Binder design against an Actinomycetes hemerythrin domain-containing protein

The surface that the binder covers on this hemerythrin domain-containing protein from Actinomycetes is mostly helical. It brings together a stretch near the N-terminus, part of a helix from the middle of the chain, and a segment toward the C-terminus. The binder is a 68-residue minibinder with both strands and helices.

Target sequence: MCHYCGCRDMPLIKEFIAEHEAVYNLSGDIRRALESGDIDTARRDLVEIQRQLTEHWAGEEQGLFAVMRDDPDCTDYIDALEAEHREMTTDLSTADLTTPEGRQQVLASLATLWPHIEKEEDGLFPMSLTTLSGEQWTAAIDAWERVHRRPVRR

Starting binder sequence: RPRIIFDPSDDDELYPFEDDDVVFILSFEYLTSPEFRRAFRRFVRDNGISFRDFTFSDFRRFLRELSQ

Computed backbone of the complex, before any changes:
Amino acid sequence: MCHYCGCRDMPLIKEFIAEHEAVYNLSGDIRRALESGDIDTARRDLVEIQRQLTEHWAGEEQGLFAVMRDDPDCTDYIDALEAEHREMTTDLSTADLTTPEGRQQVLASLATLWPHIEKEEDGLFPMSLTTLSGEQWTAAIDAWERVHRRPVRR
Amino acid sequence: RPRIIFDPSDDDELYPFEDDDVVFILSFEYLTSPEFRRAFRRFVRDNGISFRDFTFSDFRRFLRELSQ
């Protein structure tokens, strides 16, 4: 996590960081449930993390990511992040927790979550602070608010 | 830690960017200004930093250089 970045207090970025904390904590709960053989808890939490990730990624992709693509230097980096979103979506939604292979598929996918979050918080978010205009920030905030159906915290 | 303030405003949202020995305080107005973006472009060009390799550590270094 970014301990020294004031961006954690900025509107929109603050919401993404809170969303990252929630999904990361939930990923730990899933891992512990699977390790203890509590498949019912793991299944319930797997449904919930998919719901949270779907909403979180939509808020990123329709807003911040979309405006950052206005800079052609950002395109490949944004493409890579979105590809990771699609890979995790597939891996989590197709896993059969009644099989060892399905449980391992979930564990492997969730193991990529923290490195993915680090790319965003340590790379993407600081870059957005240096590349986006006020108008682009407004557009990114508006998109997030449409997806989440609530205002960003100020 | 010493506080270094970039372009303060009476009613601006101020954002702290902490480092080991200083806290940089930036207003939203300054963060989104053409002047800040131009300074950043000079920094990445001068240091050979590509967007793909940019990290928060580079951002903190940028703020230190900007403050000097």

All structures and effects here are computed predictions, and real binding may differ. Each step mutates the binder that is the running best and is compared with it.

Step 1 changes proline 16 to alanine in the second strand, with phenylalanine 28 to leucine and threonine 32 to glutamine in the first helix. The starting design has no reliable placement on the target, so the old contacts are unknown. The combination is expected to enhance affinity and becomes the running best. Ala16 forms a backbone hydrogen bond with target Gly6, Leu28 grazes target Met10, and Gln32 rests against target Gly134 and Trp137. Replacing proline restores a backbone NH, which may help the strand pair with the target, though no single mutation can be credited.

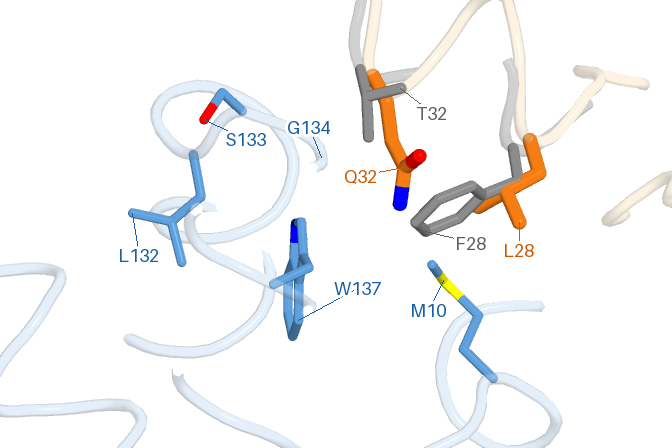
Threonine 32 to glutamine and phenylalanine 28 to leucine, with old side chains gray, new ones orange, and target Met10, Gly134 and Trp137 blue. Here and below, any dashes link polar atoms that lie close in one sampled model; a bond that most other predictions lack is treated as absent in the text.

Step 2 combines glutamate 18 to proline, phenylalanine 40 to proline and phenylalanine 54 to serine. Glu18, in the second strand, touches target Tyr4. Phe40 in the second helix and Phe54 in the following loop both cover target Met127 and Thr130, and Phe54 also reaches target Pro126. Binding is predicted to diminish greatly, and the variant has no dependable placement. The prolines may disrupt strand and helix, while serine removes a broad nonpolar surface.

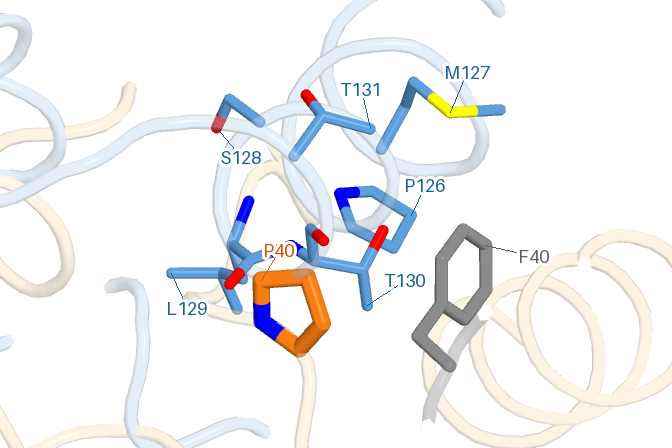
Phenylalanine 40 to proline, overlaid on the earlier pose beside target Met127 and Thr130.

Step 3 makes one mutation, glutamate 18 to arginine, where the binder meets target Tyr4. It is expected to reduce affinity and is dropped. The binder's position becomes uncertain, so contacts cannot show whether the reversed charge or the longer side chain matters in this design.

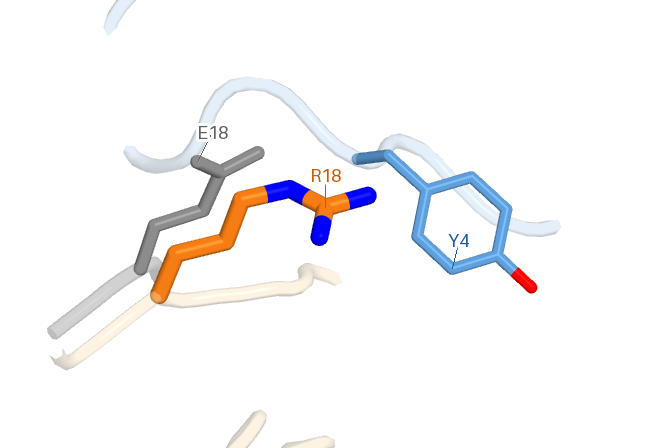
Glutamate 18 to arginine next to target Tyr4.

Step 4 pairs glutamate 18 to lysine, again at target Tyr4, with phenylalanine 59 to glutamine in the third helix, where the ring lies against target Pro126, Leu129 and Thr130. The pair is predicted to diminish binding sharply, leaving no well-defined complex. A polar amide probably suits this largely nonpolar patch poorly, although Lys18 may share the blame.

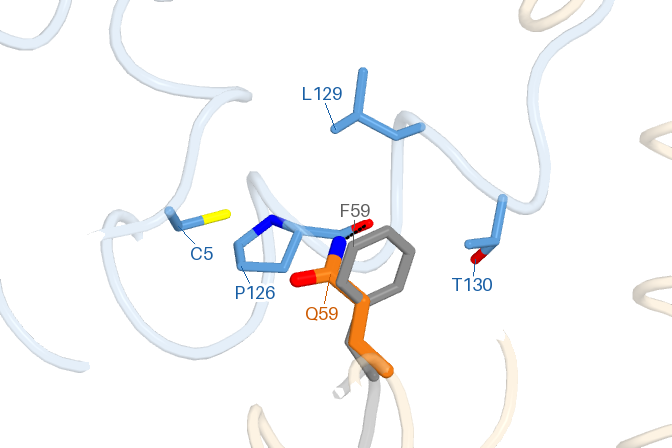
Phenylalanine 59 to glutamine among target Pro126, Leu129 and Thr130.

Step 5 brings tyrosine 15 to histidine, glutamate 18 to phenylalanine and arginine 37 to isoleucine. From the second strand, Tyr15 contacts target Gly6, Asp9 and Met10, and Glu18 target Tyr4. From the second helix, Arg37 lies along target Thr131 and Ser133. Expected affinity is much reduced, and no clear binding mode emerges. Histidine and isoleucine may be too short to preserve the old contacts.

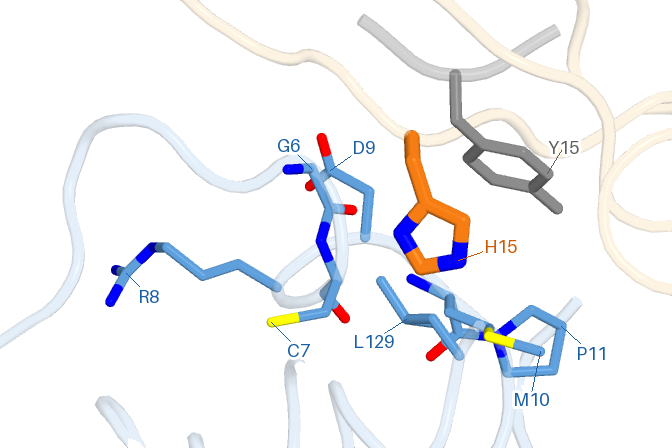
Tyrosine 15 to histidine near target Gly6, Asp9 and Met10.

Step 6 changes phenylalanine 17 to arginine, phenylalanine 54 to valine and threonine 55 to glutamate. The strand's Phe17 touches target Cys5, Gly6 and Leu129. In the loop, Phe54 covers target Pro126, Met127 and Thr130, while Thr55 skims target Asp122, Gly123 and Pro126. Together the mutations are expected to reduce affinity greatly, and the placement is unresolved. Giving up interface rings while adding charges near nonpolar surface is a plausible cause.

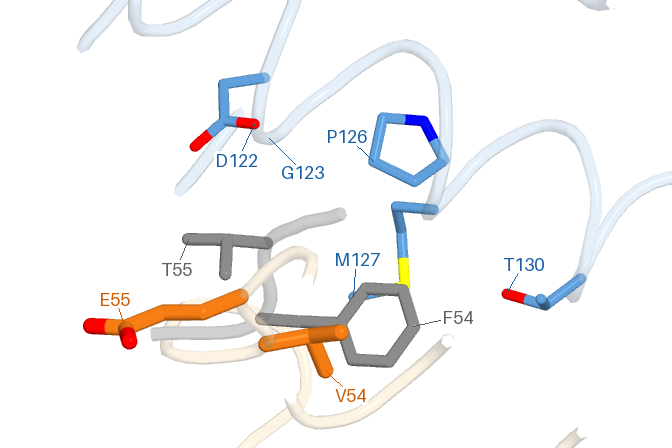
Phenylalanine 54 to valine and threonine 55 to glutamate, overlaid on the earlier pose by target Asp122, Pro126 and Met127.

Step 7 tries tyrosine 15 to lysine and glutamate 18 to valine, where the strand meets target Tyr4, Gly6, Asp9 and Met10. This is predicted to diminish binding steeply, and no new contacts can be trusted. Flexible lysine may be a poor substitute for a flat ring, even with an aspartate nearby, but its effect is not separated from valine's.

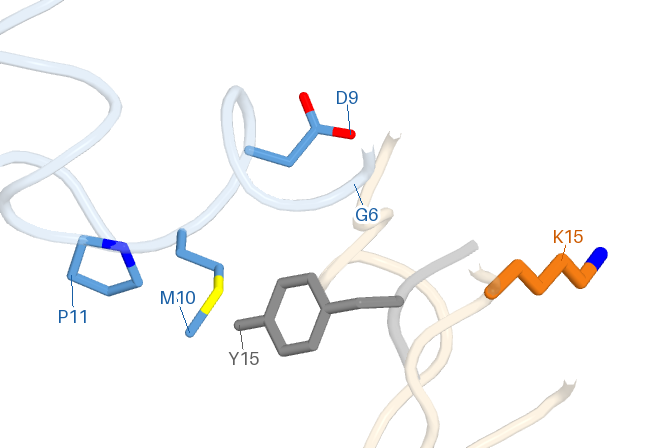
Tyrosine 15 to lysine, overlaid on the earlier pose with target Asp9, Met10 and Pro11.

Step 8 joins glutamate 18 to phenylalanine with phenylalanine 51 to arginine and phenylalanine 54 to serine. Glu18 sits by target Tyr4, the loop's Phe51 by target Asp73 and Met127, and Phe54 by target Pro126, Met127 and Thr130. A large reduction in affinity is expected, with no settled placement. Every variant so far that replaces Phe54 fares badly, which suggests that its ring matters, although it never changes alone.

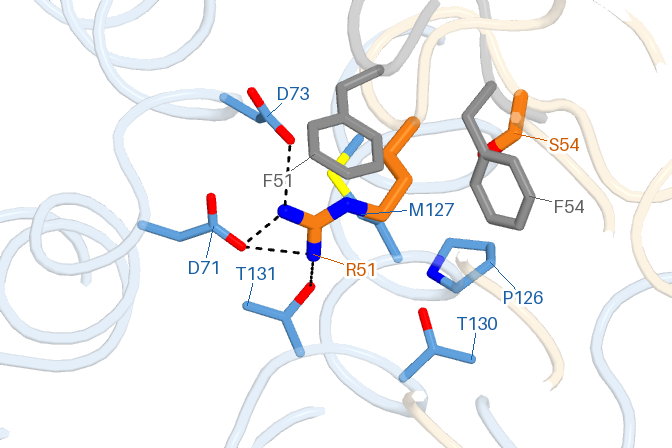
Phenylalanine 51 to arginine and phenylalanine 54 to serine near target Asp73, Pro126 and Met127.

Step 9, still built on the step 1 design, changes only phenylalanine 40 to alanine, removing a ring that lies on target Met127 and Thr130. The mutation is predicted to boost binding greatly and gives the new running best. Ala40 touches just target Thr130. Elsewhere, Tyr15 no longer presses on target Gly6, Phe36 on target Thr130, or Phe56 on target Asp122. Lost contacts do not explain a gain, but the bulky ring may have kept the helix from seating comfortably.

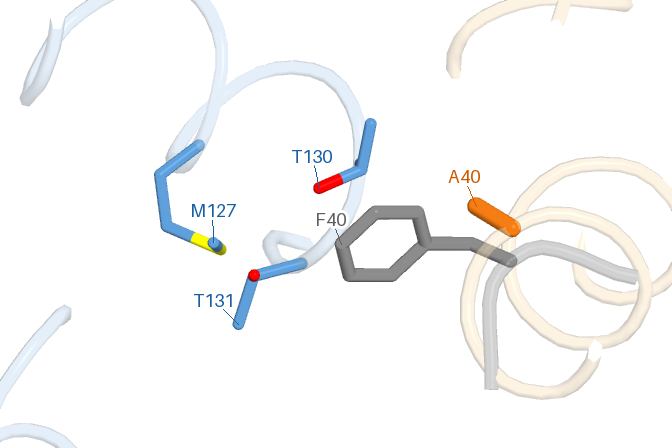
Phenylalanine 40 to alanine opposite target Met127, Thr130 and Thr131.

Step 10 combines tyrosine 15 to phenylalanine with glutamate 18 to arginine. Tyr15 contacts target Asp9 and Met10, while Glu18 now has no consistent partner. The pair is expected to reduce affinity and is set aside. Phe15 keeps the same neighbors and Arg18 brushes target Tyr4, so the contacts leave the decline unexplained.

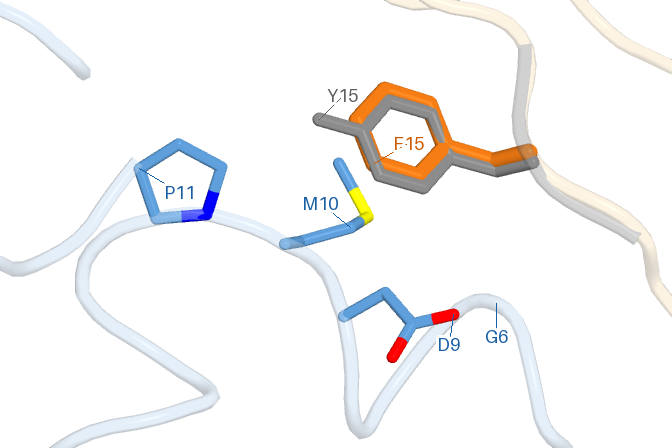
Tyrosine 15 to phenylalanine beside target Asp9 and Met10.

Step 11 makes aspartate 7 to glycine, tyrosine 15 to phenylalanine and phenylalanine 56 to serine. The binder's Asp7, in a loop, has no lasting target contact, and Tyr15 meets target Asp9 and Met10. Phe56, in the third helix, touches target Tyr4, Cys7, Pro126 and Leu129 and hydrogen-bonds through its backbone to target Asp122. Predicted binding is about unchanged, so the running best stays. Phe15 additionally reaches target Pro11, while Ser56 loses the ring's contacts but remains hydrogen-bonded to target Asp122. Those bonds may matter more than the ring.

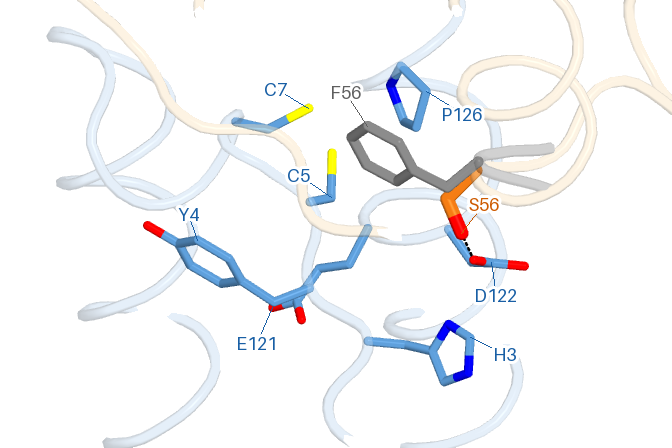
Phenylalanine 56 to serine with target Tyr4, Cys7, Asp122 and Pro126.

Step 12 repeats phenylalanine 56 to serine, at that same site around target Pro126 and Asp122, with phenylalanine 51 to alanine, whose ring now touches target Cys74 and Met127. This is expected to enhance affinity, and both mutations are carried forward. Ala51 retains the contact with target Cys74, and Ser56 bonds to target Asp122 through backbone and side chain. A small hydroxyl at the start of a helix plausibly suits a neighboring carboxylate, but neither mutation is tested alone.

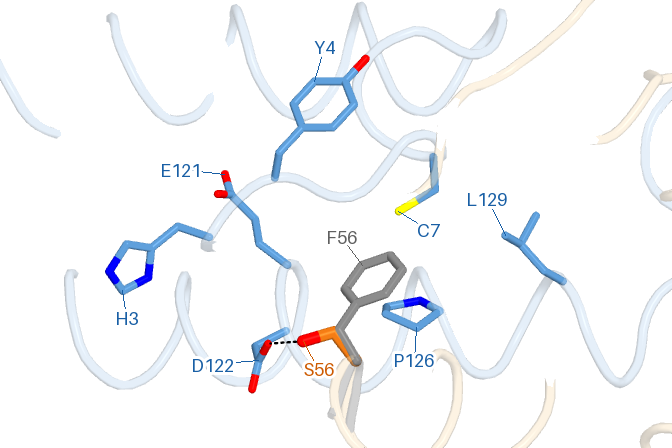
Phenylalanine 56 to serine near target Asp122, Pro126 and Leu129.

Step 13 changes tyrosine 15 to asparagine, glutamine 32 to lysine and arginine 37 to lysine. Tyr15 lies on target Asp9 and Met10, Gln32 on target Gly134 and Trp137, and Arg37 on target Thr131 and Ser133. The set is predicted to diminish binding severely, and the binder cannot be placed with confidence. Losing the six-membered ring at position 15 would fit steps 5 and 7, though either lysine could contribute.

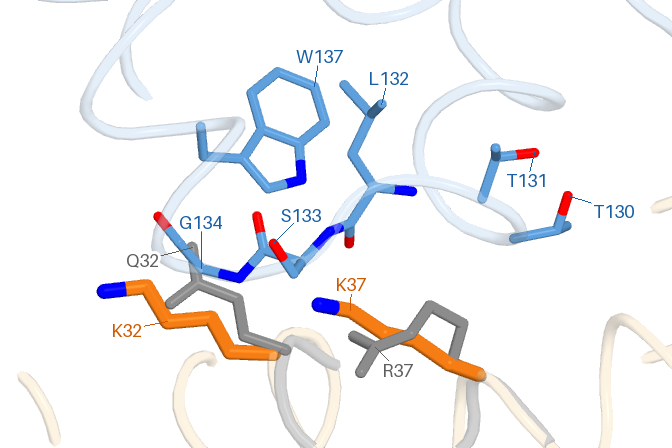
Arginine 37 to lysine and glutamine 32 to lysine, overlaid on the earlier pose by target Thr131, Ser133, Gly134 and Trp137.

Step 14 brings together tyrosine 15 to phenylalanine, valine 44 to arginine and arginine 52 to glutamate. Tyr15 touches target Asp9 and Met10, Val44 in the second helix has no regular target contact, and the loop's Arg52 leans on target Tyr77. A boost in binding is predicted, and all three enter the running best. Arg44 lies against target Met127 and hydrogen-bonds to target Thr130. Phe15 adds target Pro11, Glu52 stays on target Tyr77, and Ala51 shifts from target Cys74 to Asp73. Arginine's reach is an attractive explanation, since earlier variants with Phe15 show no gain, but it is not isolated.

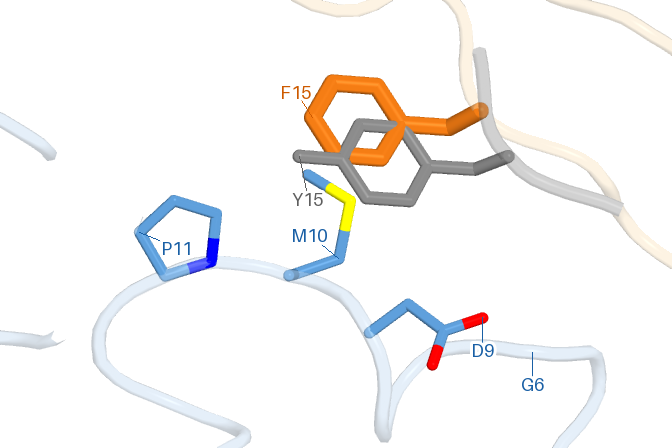
Tyrosine 15 to phenylalanine against target Asp9, Met10 and Pro11.

Step 15 tries leucine 31 to isoleucine, phenylalanine 36 to methionine and phenylalanine 62 to leucine, one in each helix. Leu31 contacts target Met10, Phe36 only grazes target Leu129 and Thr130, and Phe62 has no persistent target partner. These mutations are expected to reduce affinity heavily, with no reliable complex. All preserve nonpolar character, so altered shape, perhaps within the binder's own core, may be responsible.

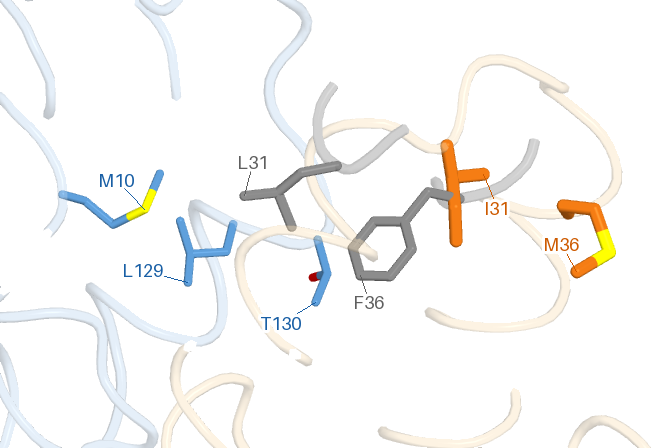
Phenylalanine 36 to methionine and leucine 31 to isoleucine, overlaid on the earlier pose near target Met10, Leu129 and Thr130.

Step 16 pairs phenylalanine 36 to methionine with arginine 60 to leucine in the third helix. Both old residues make light contact, Phe36 with target Leu129 and Thr130 and Arg60 with target Tyr4. Expected affinity holds roughly steady, and neither mutation is kept. Met36 has no stable target contact, Leu60 settles on target Tyr4, and Glu18 gains a backbone hydrogen bond with that tyrosine. Methionine seems tolerated, pointing to position 31 or 62 in step 15, unless Leu60 compensates here.

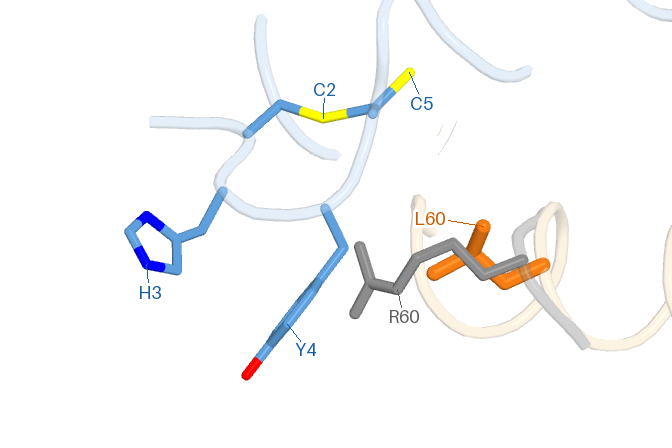
Arginine 60 to leucine beside target His3, Tyr4 and Cys5.

Step 17 makes phenylalanine 17 to methionine, arginine 37 to lysine and phenylalanine 54 to alanine. Phe17 spans target Gly6 and Leu129, Arg37 follows target Thr131, Leu132 and Ser133, and Phe54 covers target Pro126, Met127 and Thr130. Predicted binding is greatly diminished, and the placement becomes uncertain. The lost rings may account for this, or lysine may fail to replace arginine's flat guanidinium group despite sharing its charge.

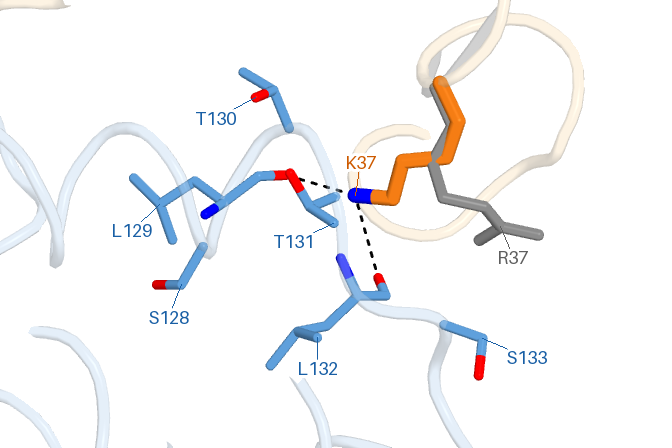
Arginine 37 to lysine along target Thr131, Leu132 and Ser133.

Step 18 combines glutamate 18 to arginine with arginine 60 to leucine. Glu18 has no consistent target contact, and Arg60 just reaches target Tyr4. Affinity is expected to stay about the same, and the running best stands. Neither new side chain engages the target steadily. Set beside steps 3 and 10, this suggests that the cost of Arg18 depends on the surrounding sequence.

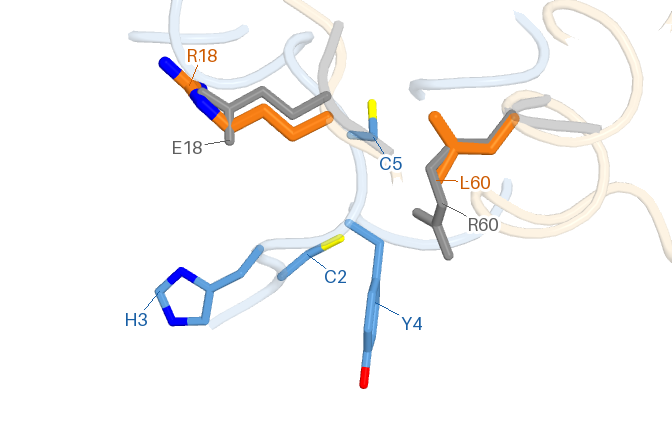
Glutamate 18 to arginine and arginine 60 to leucine near target His3 and Tyr4.

The overall best is the step 14 design, which has a confidently modelled interface and is predicted to bind far better than the start. It carries Ala16, Leu28 and Gln32 from step 1, Ala40 from step 9, Ala51 and Ser56 from step 12, and Phe15, Arg44 and Glu52 from step 14.

Final binder sequence: RPRIIFDPSDDDELFAFEDDDVVFILSLEYLQSPEFRRAARRFRRDNGISAEDFTSSDFRRFLRELSQ

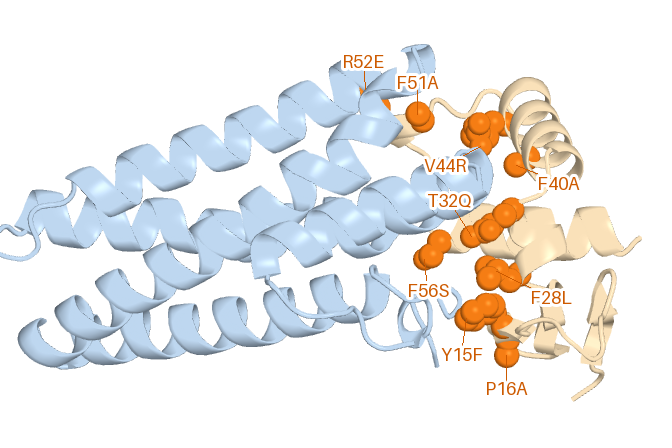
The whole final complex, with the target pale blue, the binder pale orange, and side chains that differ from the start as orange spheres.

The predictions favor a binder that lays aromatic rings on the target's nonpolar patches: Phe54 and Phe59 over the target helix from Pro126 to Thr130, Phe17 between target Gly6 and Leu129, and phenylalanine or tyrosine at position 15 on target Asp9 and Met10, with Leu31 alongside. They also favor small side chains nearby, most clearly alanine at 40 and, as a pair, Ala51 and a Ser56 that hydrogen-bonds to target Asp122. Longer polar residues complete the preferred interface, with Gln32 on target Trp137, Arg37 along target Thr131 to Ser133, Arg44 bonded to target Thr130 and Glu52 on target Tyr77.

The predictions argue against a bulky ring at binder position 40 and, in some backgrounds, arginine at 18. On the weaker evidence of combined mutations, they also discourage polar replacements for the rings at 15 and 59, removing the ring at 17 or 54, replacing Arg37, putting proline in the contacting strand or helix, and reshaping Leu31 and Phe62 together.